# Reshaping a nanobody against a thioredoxin-like protein

Our target was a thioredoxin-like fold domain-containing protein from Betaproteobacteria: MALDASVMRAQAKPMVVLYSQAECSWCEEARHYLVPMSTAPASRDHALFRQVNIDSEVTLTDFGGVRTTHRAFARARKVRLTPTVVLYDADGKQLGEAIVGMRLPDFYGQYIINAIEAARSTLKPH

Our starting binder was this nanobody: EVQLLESGGGLVQAGDSLRLSCAASGRTSSIQSTGWFRQAPGKEREFVAAIIWSGGRTYYADSVKGRFTISRDNAKNTVYLQMNSLKPEDTAIYYCAASPGSLTDDEPIEEDFAYWGQGTQVTVSS

Here is the predicted structure of the unmutated complex.
Amino acid sequence: MALDASVMRAQAKPMVVLYSQAECSWCEEARHYLVPMSTAPASRDHALFRQVNIDSEVTLTDFGGVRTTHRAFARARKVRLTPTVVLYDADGKQLGEAIVGMRLPDFYGQYIINAIEAARSTLKPH
Amino acid sequence: EVQLLESGGGLVQAGDSLRLSCAASGRTSSIQSTGWFRQAPGKEREFVAAIIWSGGRTYYADSVKGRFTISRDNAKNTVYLQMNSLKPEDTAIYYCAASPGSLTDDEPIEEDFAYWGQGTQVTVSS
């Protein structure tokens, strides 16, 4: 997260975080939308894409450079359900509303695209 | 949206069994988790049991472990709570609740659930 923050500031990019866990079928479905976005030329330059596993004690460094775990990172942000998608600025501030669960699977990709565009407008490069 | 319909409540003697049912209707494809909460007179509503629909992982409050079993029937969009060895302290209104996401490994809380049934009364006389 901390290394990503400098890229995000330099390029006015939000971070799209997928909160996931083991044995979560809709998390697999969310990845079917998000993984292609993270690699496709049309979208990979619009945002950084990362995954946090809410059931994991694996170490990560947060936006402020503080060492934590995936589980602790999700807890601090009150993420209790998966899949959950949240967009952040370089300071770790949430941009827009969290996309919790998969209420309308057929429109999930469009919800993510709209959220990225809204977040980029908020960040407005200068 | 999603509607939940509880059934199976009633008046029984201590030591008896009851099975509660929670039938889901509407946009049931959005449901990933179902749980039961209960509220006794003069007490706060408390967690009883929950199940994740995709993986079948189950959760139980300590007060009901070994006596209550939660299960589901995906074909009927129905979750069951089998309550064995009932005690007077199990007397409460039992509420079915559903979530659009998969629950964490922590004990579920009311805030994890977006949809709620009307409740069904269970009364256990001594």

The binding effects described here were all predicted, like the structures, and none were measured. Residues are numbered sequentially along each chain, without an antibody scheme.

Let's begin with the site. On the target, loop residues Gln21, Glu23 and Cys24 led into a helix bearing Trp26. Arg71, Arg75 and Arg80 supplied positive charge, while Leu81, Thr82 and the stretch from Val100 to Leu104 offered more loop surface. The nanobody met this site mainly through CDR3, its third binding loop. A script chose the mutations, applying each set to the current lead, the best design so far.

## Trial 1: Ser99Arg

Ser99Arg, in CDR3, ranked far worse than the starting design. Serine had only grazed target Leu81, and with arginine the complex could not be modelled reliably. Perhaps a long, charged side chain had no room there.

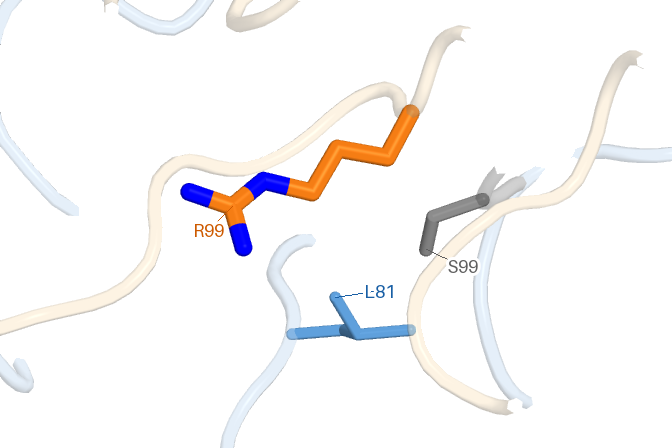
Ser99Arg beside target Leu81, with the old side chain gray, the new one orange and the target blue. Throughout, dashed lines are the polar contacts of just the one model drawn; the text goes by what most predictions agree on, which may be fewer bonds.

## Trial 2: Ile109Glu and Asp112Gln

With Ile109Glu and Asp112Gln in CDR3, predicted binding was far weaker. Both original residues had engaged target Arg80, isoleucine by packing and aspartate through a salt bridge. No dependable structure emerged, though disrupting that arrangement was a plausible cause.

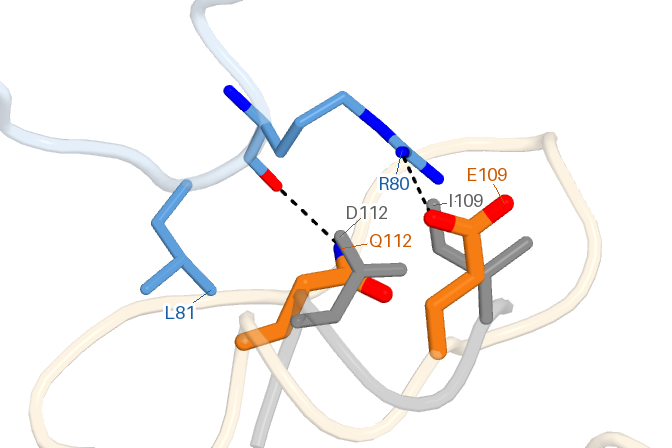
Asp112Gln and Ile109Glu with target Arg80 and Leu81.

## Trial 3: Arg27Leu and Thr104Trp

Arg27Leu in CDR1 and Thr104Trp in CDR3 together underperformed in silico. The arginine had rested against target Leu104, and the threonine against target Ile54 and Arg80. Tryptophan may have been too bulky, but the new complex was too uncertain to tell.

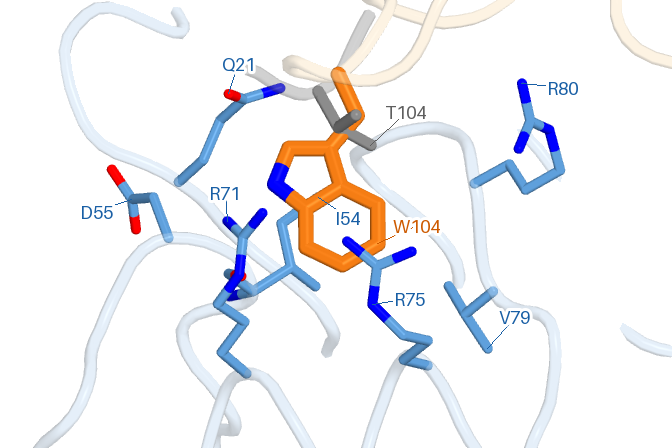
Thr104Trp among target residues including Ile54, Arg75 and Arg80.

## Trial 4: Leu103Ser and Ile109Val

The CDR3 pair Leu103Ser and Ile109Val ranked worse, leaving the starting design as the current lead. Binder Leu103 had hydrogen-bonded through its backbone to target Gln21, while Ile109 lay against target Arg80. Both mutations trimmed nonpolar surface, a possible cost, although the variant had no reliable placement to inspect.

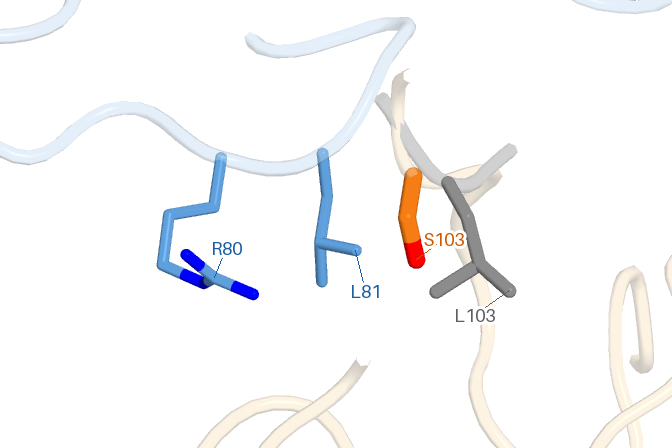
Leu103Ser beside target Arg80 and Leu81.

## Trial 5: Gly55Asn and Ser102Thr

The design carrying Gly55Asn in CDR2 and Ser102Thr in CDR3 was predicted to bind better and became the current lead. Glycine had scarcely reached target Glu23; asparagine hydrogen-bonded to its backbone, replacing the bond from binder Ser54. Threonine kept serine's backbone hydrogen bonds to target Gln21 and Thr82, and its branching may have steadied the loop. Either mutation could have supplied the gain.

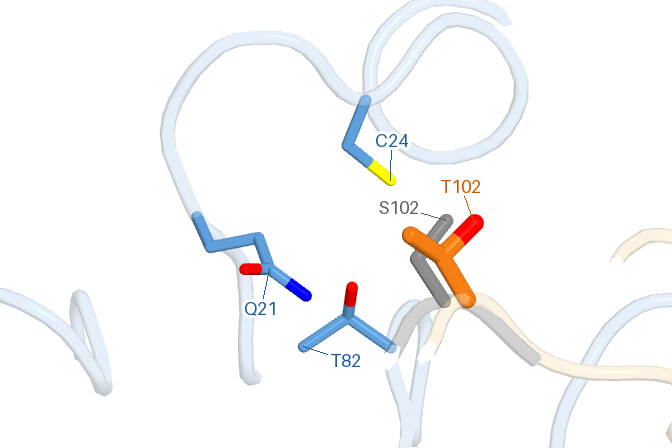
Ser102Thr with target Gln21, Cys24 and Thr82.

## Trial 6: Ser99Leu and Thr102Ile

Predicted binding became far weaker with Ser99Leu and Thr102Ile. Serine had sat at the edge of target Leu81, and threonine's backbone had bonded to target Gln21 and Thr82. The new contacts were uncertain. Crowding at position 99 would fit the arginine result, though losing threonine's hydroxyl might also have mattered.

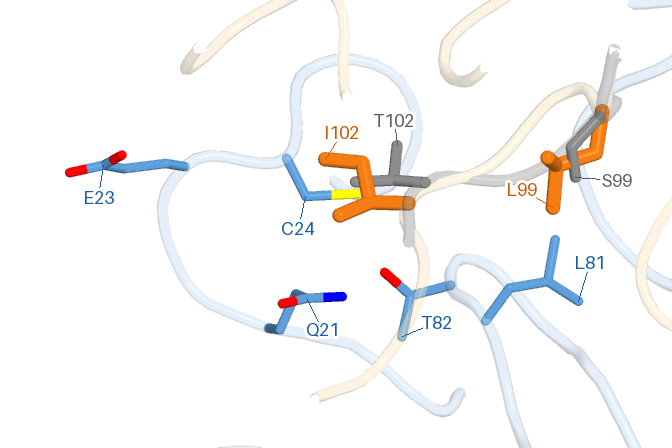
Thr102Ile and Ser99Leu near target Gln21, Leu81 and Thr82.

## Trial 7: Ser99Phe and Gly101Ser

Ser99Phe with Gly101Ser ranked far worse. Both small CDR3 residues had brushed target Leu81, with the glycine also near Thr82 and the target's own Gly101. The variant gave no trustworthy complex, possibly because this stretch needed to stay compact.

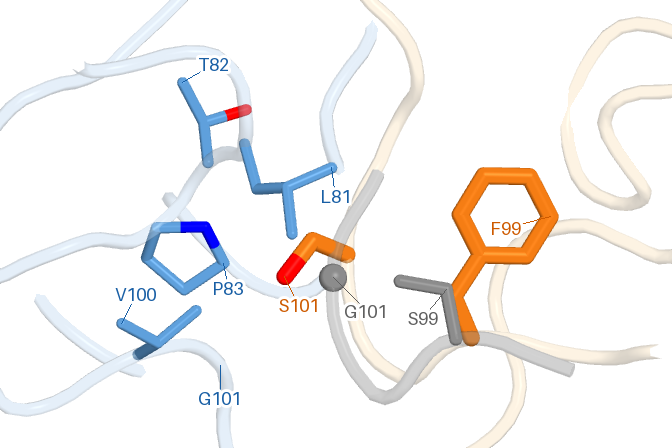
Gly101Ser and Ser99Phe near target Leu81, Thr82 and Gly101.

## Trial 8: Tyr115Phe

Tyr115Phe, in CDR3, ranked about the same and was not kept. Either ring only skimmed target Arg103, so the hydroxyl seemed dispensable. Elsewhere, binder Thr104 lost its packing against target Ile54 and Arg80, at no evident cost.

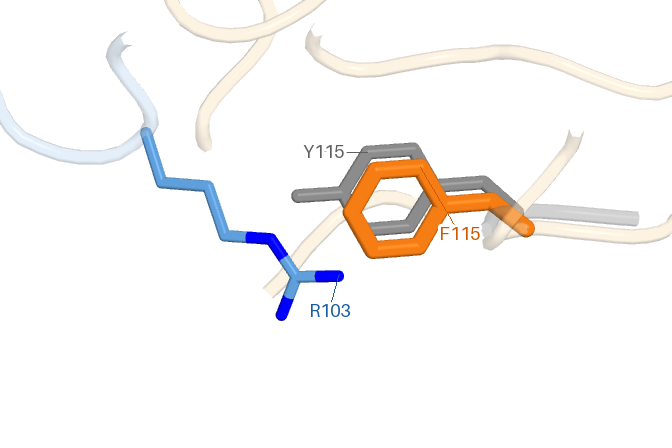
Tyr115Phe beside target Arg103.

## Trial 9: Ser30Gly and Thr102His

Combining Ser30Gly in CDR1 with Thr102His weakened predicted binding. Serine had packed against target Arg103, whereas glycine hardly met it or Met102. Histidine kept the backbone bond to target Thr82, packed against Gln21 and Cys24, and hydrogen-bonded to Gln21 and the Glu23 backbone. However, the binder's backbone bond to Gln21 disappeared, and the losses may have outweighed the additions.

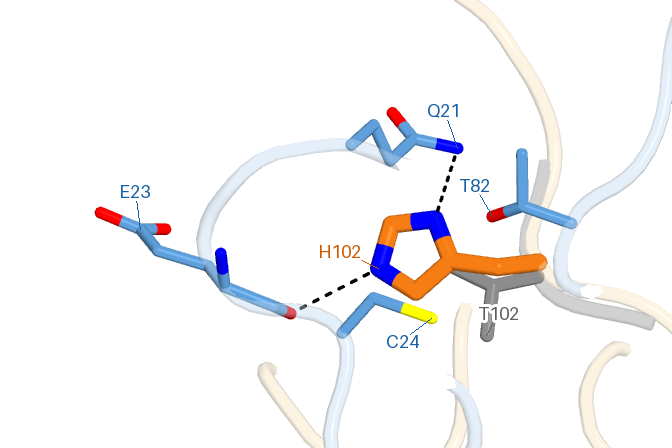
Thr102His with target Gln21, Glu23, Cys24 and Thr82.

## Trial 10: Arg27Phe and Leu103His

Arg27Phe plus Leu103His underperformed the current lead in silico. Phenylalanine gave up most of arginine's contact with target Leu104, a possible reason. Histidine retained the backbone bond to target Gln21 and added packing against Leu81, and binder Gln32 gained a hydrogen bond to target Trp26, apparently without compensating.

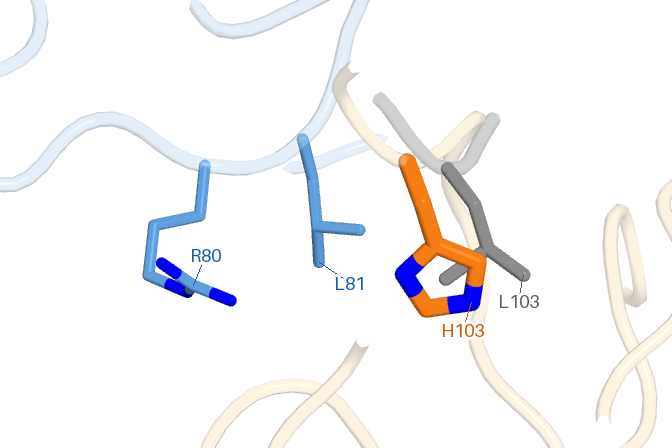
Leu103His beside target Arg80 and Leu81.

## Trial 11: Gln32Trp

Gln32Trp alone, in CDR1, made predicted binding far weaker. Glutamine had lain against target Trp26, and with tryptophan the nanobody had no clear placement. The large, rigid ring probably did not fit.

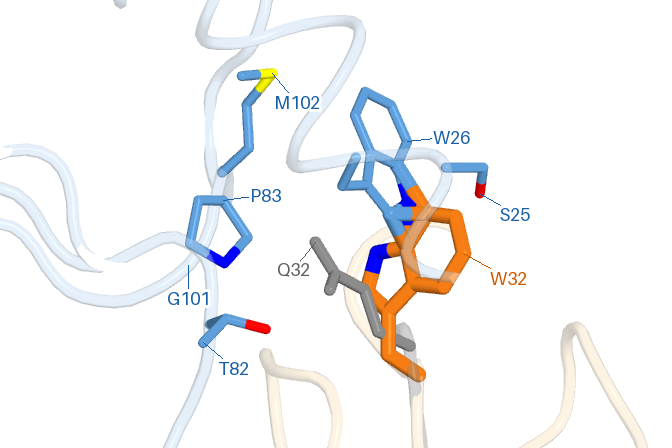
Gln32Trp among target residues including Trp26, Pro83 and Met102.

## Trial 12: Ser30Lys and Ser54Ala

Ser30Lys and Ser54Ala left predicted binding about unchanged and were set aside. In CDR2, alanine, like serine, only grazed target Ser25. Lysine put a positive charge near target Arg103, where serine had packed, and binder Arg27 and Pro100 lost their packing against target Leu104 and Arg103, respectively. The contacts did not explain this tolerance.

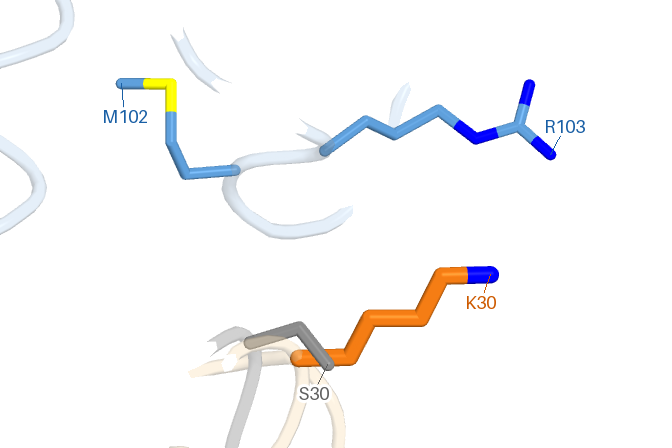
Ser30Lys with target Met102 and Arg103.

## Trial 13: Gly101Thr and Leu103Glu

Gly101Thr with Leu103Glu ranked far worse. The glycine had lightly touched target Leu81, Thr82 and Gly101, and leucine's backbone had bonded to target Gln21. Without a reliable new structure, we could only suspect crowding, or a charge poorly placed beside nonpolar Leu81.

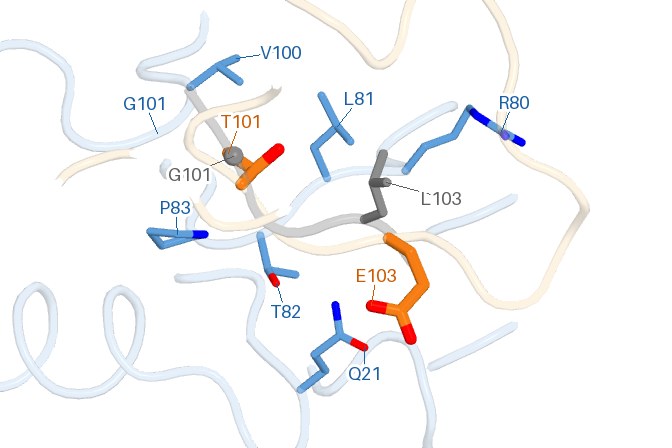
Gly101Thr and Leu103Glu near target Gln21, Leu81 and Thr82.

## Trial 14: Thr104Met

Thr104Met ranked about level with the current lead and did not replace it. Threonine had packed against target Ile54 and Arg80; methionine retained only Arg80. Its extra length brought no apparent benefit.

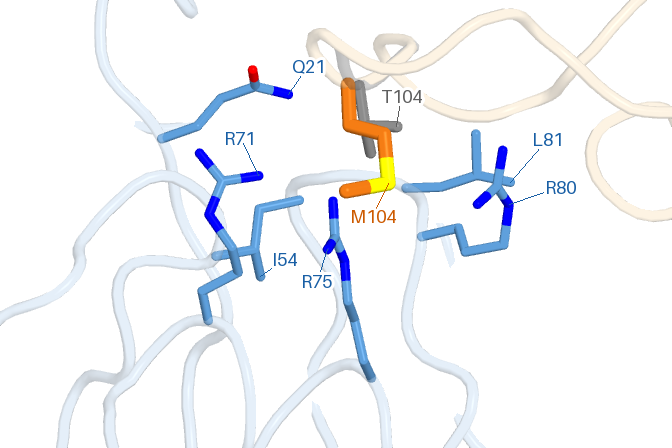
Thr104Met near target Ile54, Arg75 and Arg80.

## Trial 15: Thr104Ala

Thr104Ala outperformed the current lead in silico and was carried forward. Packing against target Ile54 and Arg80 gave way to a hydrogen bond between the backbones of alanine and Arg80. The smaller side chain may have let the chains approach more closely, consistent with the lack of gain from methionine or the tryptophan pair.

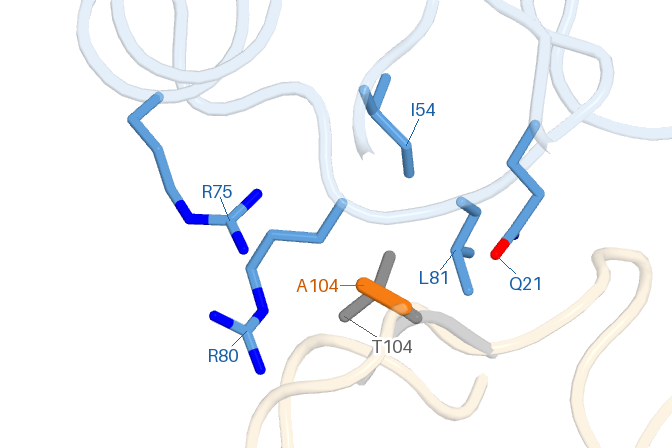
Thr104Ala near target Ile54, Arg80 and Leu81.

## Trial 16: Leu103Val and Ala114Glu

With Leu103Val and Ala114Glu in CDR3, the nanobody was predicted to bind far worse. Valine kept the backbone bond to target Gln21 and packed against Leu81. Glutamate formed a salt bridge with target Arg103, which alanine had scarcely touched, and binder Tyr115 gained a hydrogen bond there too. These favorable-looking contacts left the drop unexplained.

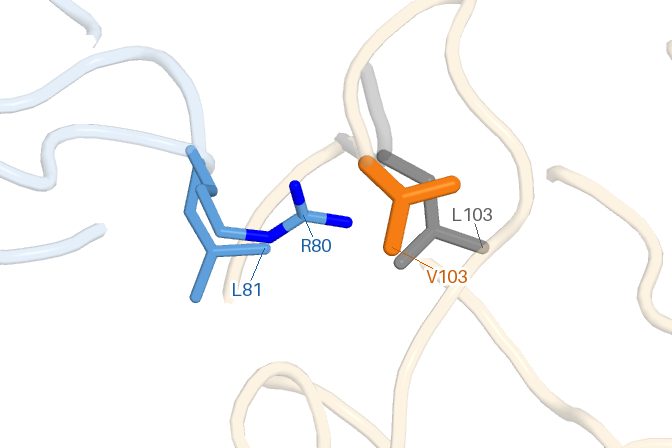
Leu103Val beside target Arg80 and Leu81.

## Trial 17: Gln32Phe and Thr102Phe

Gln32Phe and Thr102Phe together ranked far worse. Binder Phe32 extended its packing from target Trp26 to Gly101 and Met102, and binder Pro100 reached target Leu81. Binder Phe102 lay against target Cys24 and kept the Thr82 backbone bond, but lost the one to Gln21. Binder Asn55 also lost its bond to target Glu23. Extra packing may have been a poor trade for those hydrogen bonds.

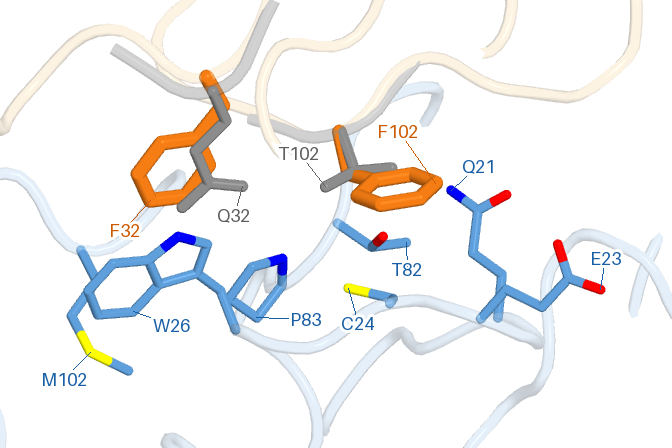
Thr102Phe and Gln32Phe near target Gln21, Cys24, Trp26 and Thr82.

## Trial 18: Trp53Leu and Pro100Leu

Predicted binding was stronger with Trp53Leu in CDR2 and Pro100Leu in CDR3, and both were kept. Position 53 had no consistent target contact before or after, and Leu100, like proline, packed against target Arg103. Replacing rigid proline might have relaxed the loop, but the contacts neither explained the gain nor singled out a mutation.

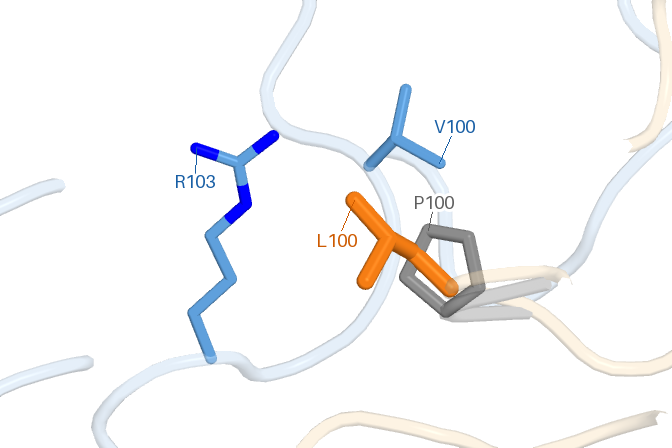
Pro100Leu with target Val100 and Arg103.

## What this target wants from a binder

The best design carried Trp53Leu, Gly55Asn, Pro100Leu, Ser102Thr and Thr104Ala. It ranked far better than the start, with a confidently predicted interface.

Here was its sequence: EVQLLESGGGLVQAGDSLRLSCAASGRTSSIQSTGWFRQAPGKEREFVAAIILSNGRTYYADSVKGRFTISRDNAKNTVYLQMNSLKPEDTAIYYCAASLGTLADDEPIEEDFAYWGQGTQVTVSS

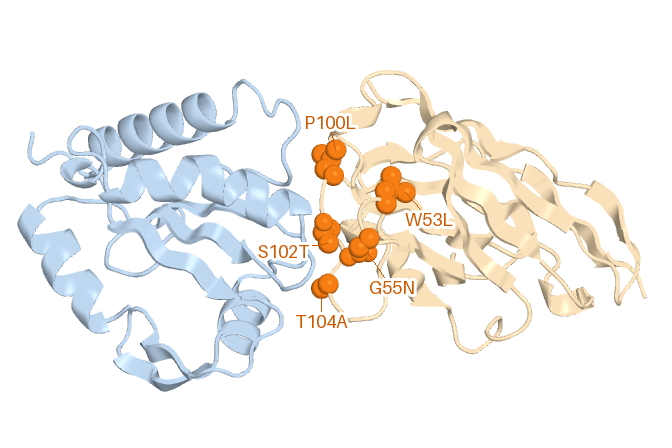
The whole final complex, with the target pale blue, the binder pale orange and side chains differing from the start as orange spheres.

So what did the predictions favor? At the center, the backbone of binder residues 102 to 104 hydrogen-bonded to target Gln21, Thr82 and Arg80. The best combination there was threonine, leucine and alanine, with only alanine's benefit isolated. Acidic binder residues Asp105, Asp106 and Asp112 complemented the target's Arg71, Arg75 and Arg80, while binder Ile109 and the Glu107 backbone also held Arg80. Around that center, binder Arg27 packed against target Leu104, Ser30 and Leu100 against target Arg103, and Gln32 against target Trp26, while polar Asn55 bonded to the target's Glu23 backbone.

The predictions argued against bulk at binder position 99 and aromatic rings at 32. Less certainly, since those mutations came in pairs, they disfavored replacing binder Arg27, Gly101, Leu103, Ile109 or Asp112, or going beyond threonine's size at 102. Overall, they favored compact side chains that preserved backbone hydrogen bonds, and extra contacts alone did not ensure stronger predicted binding.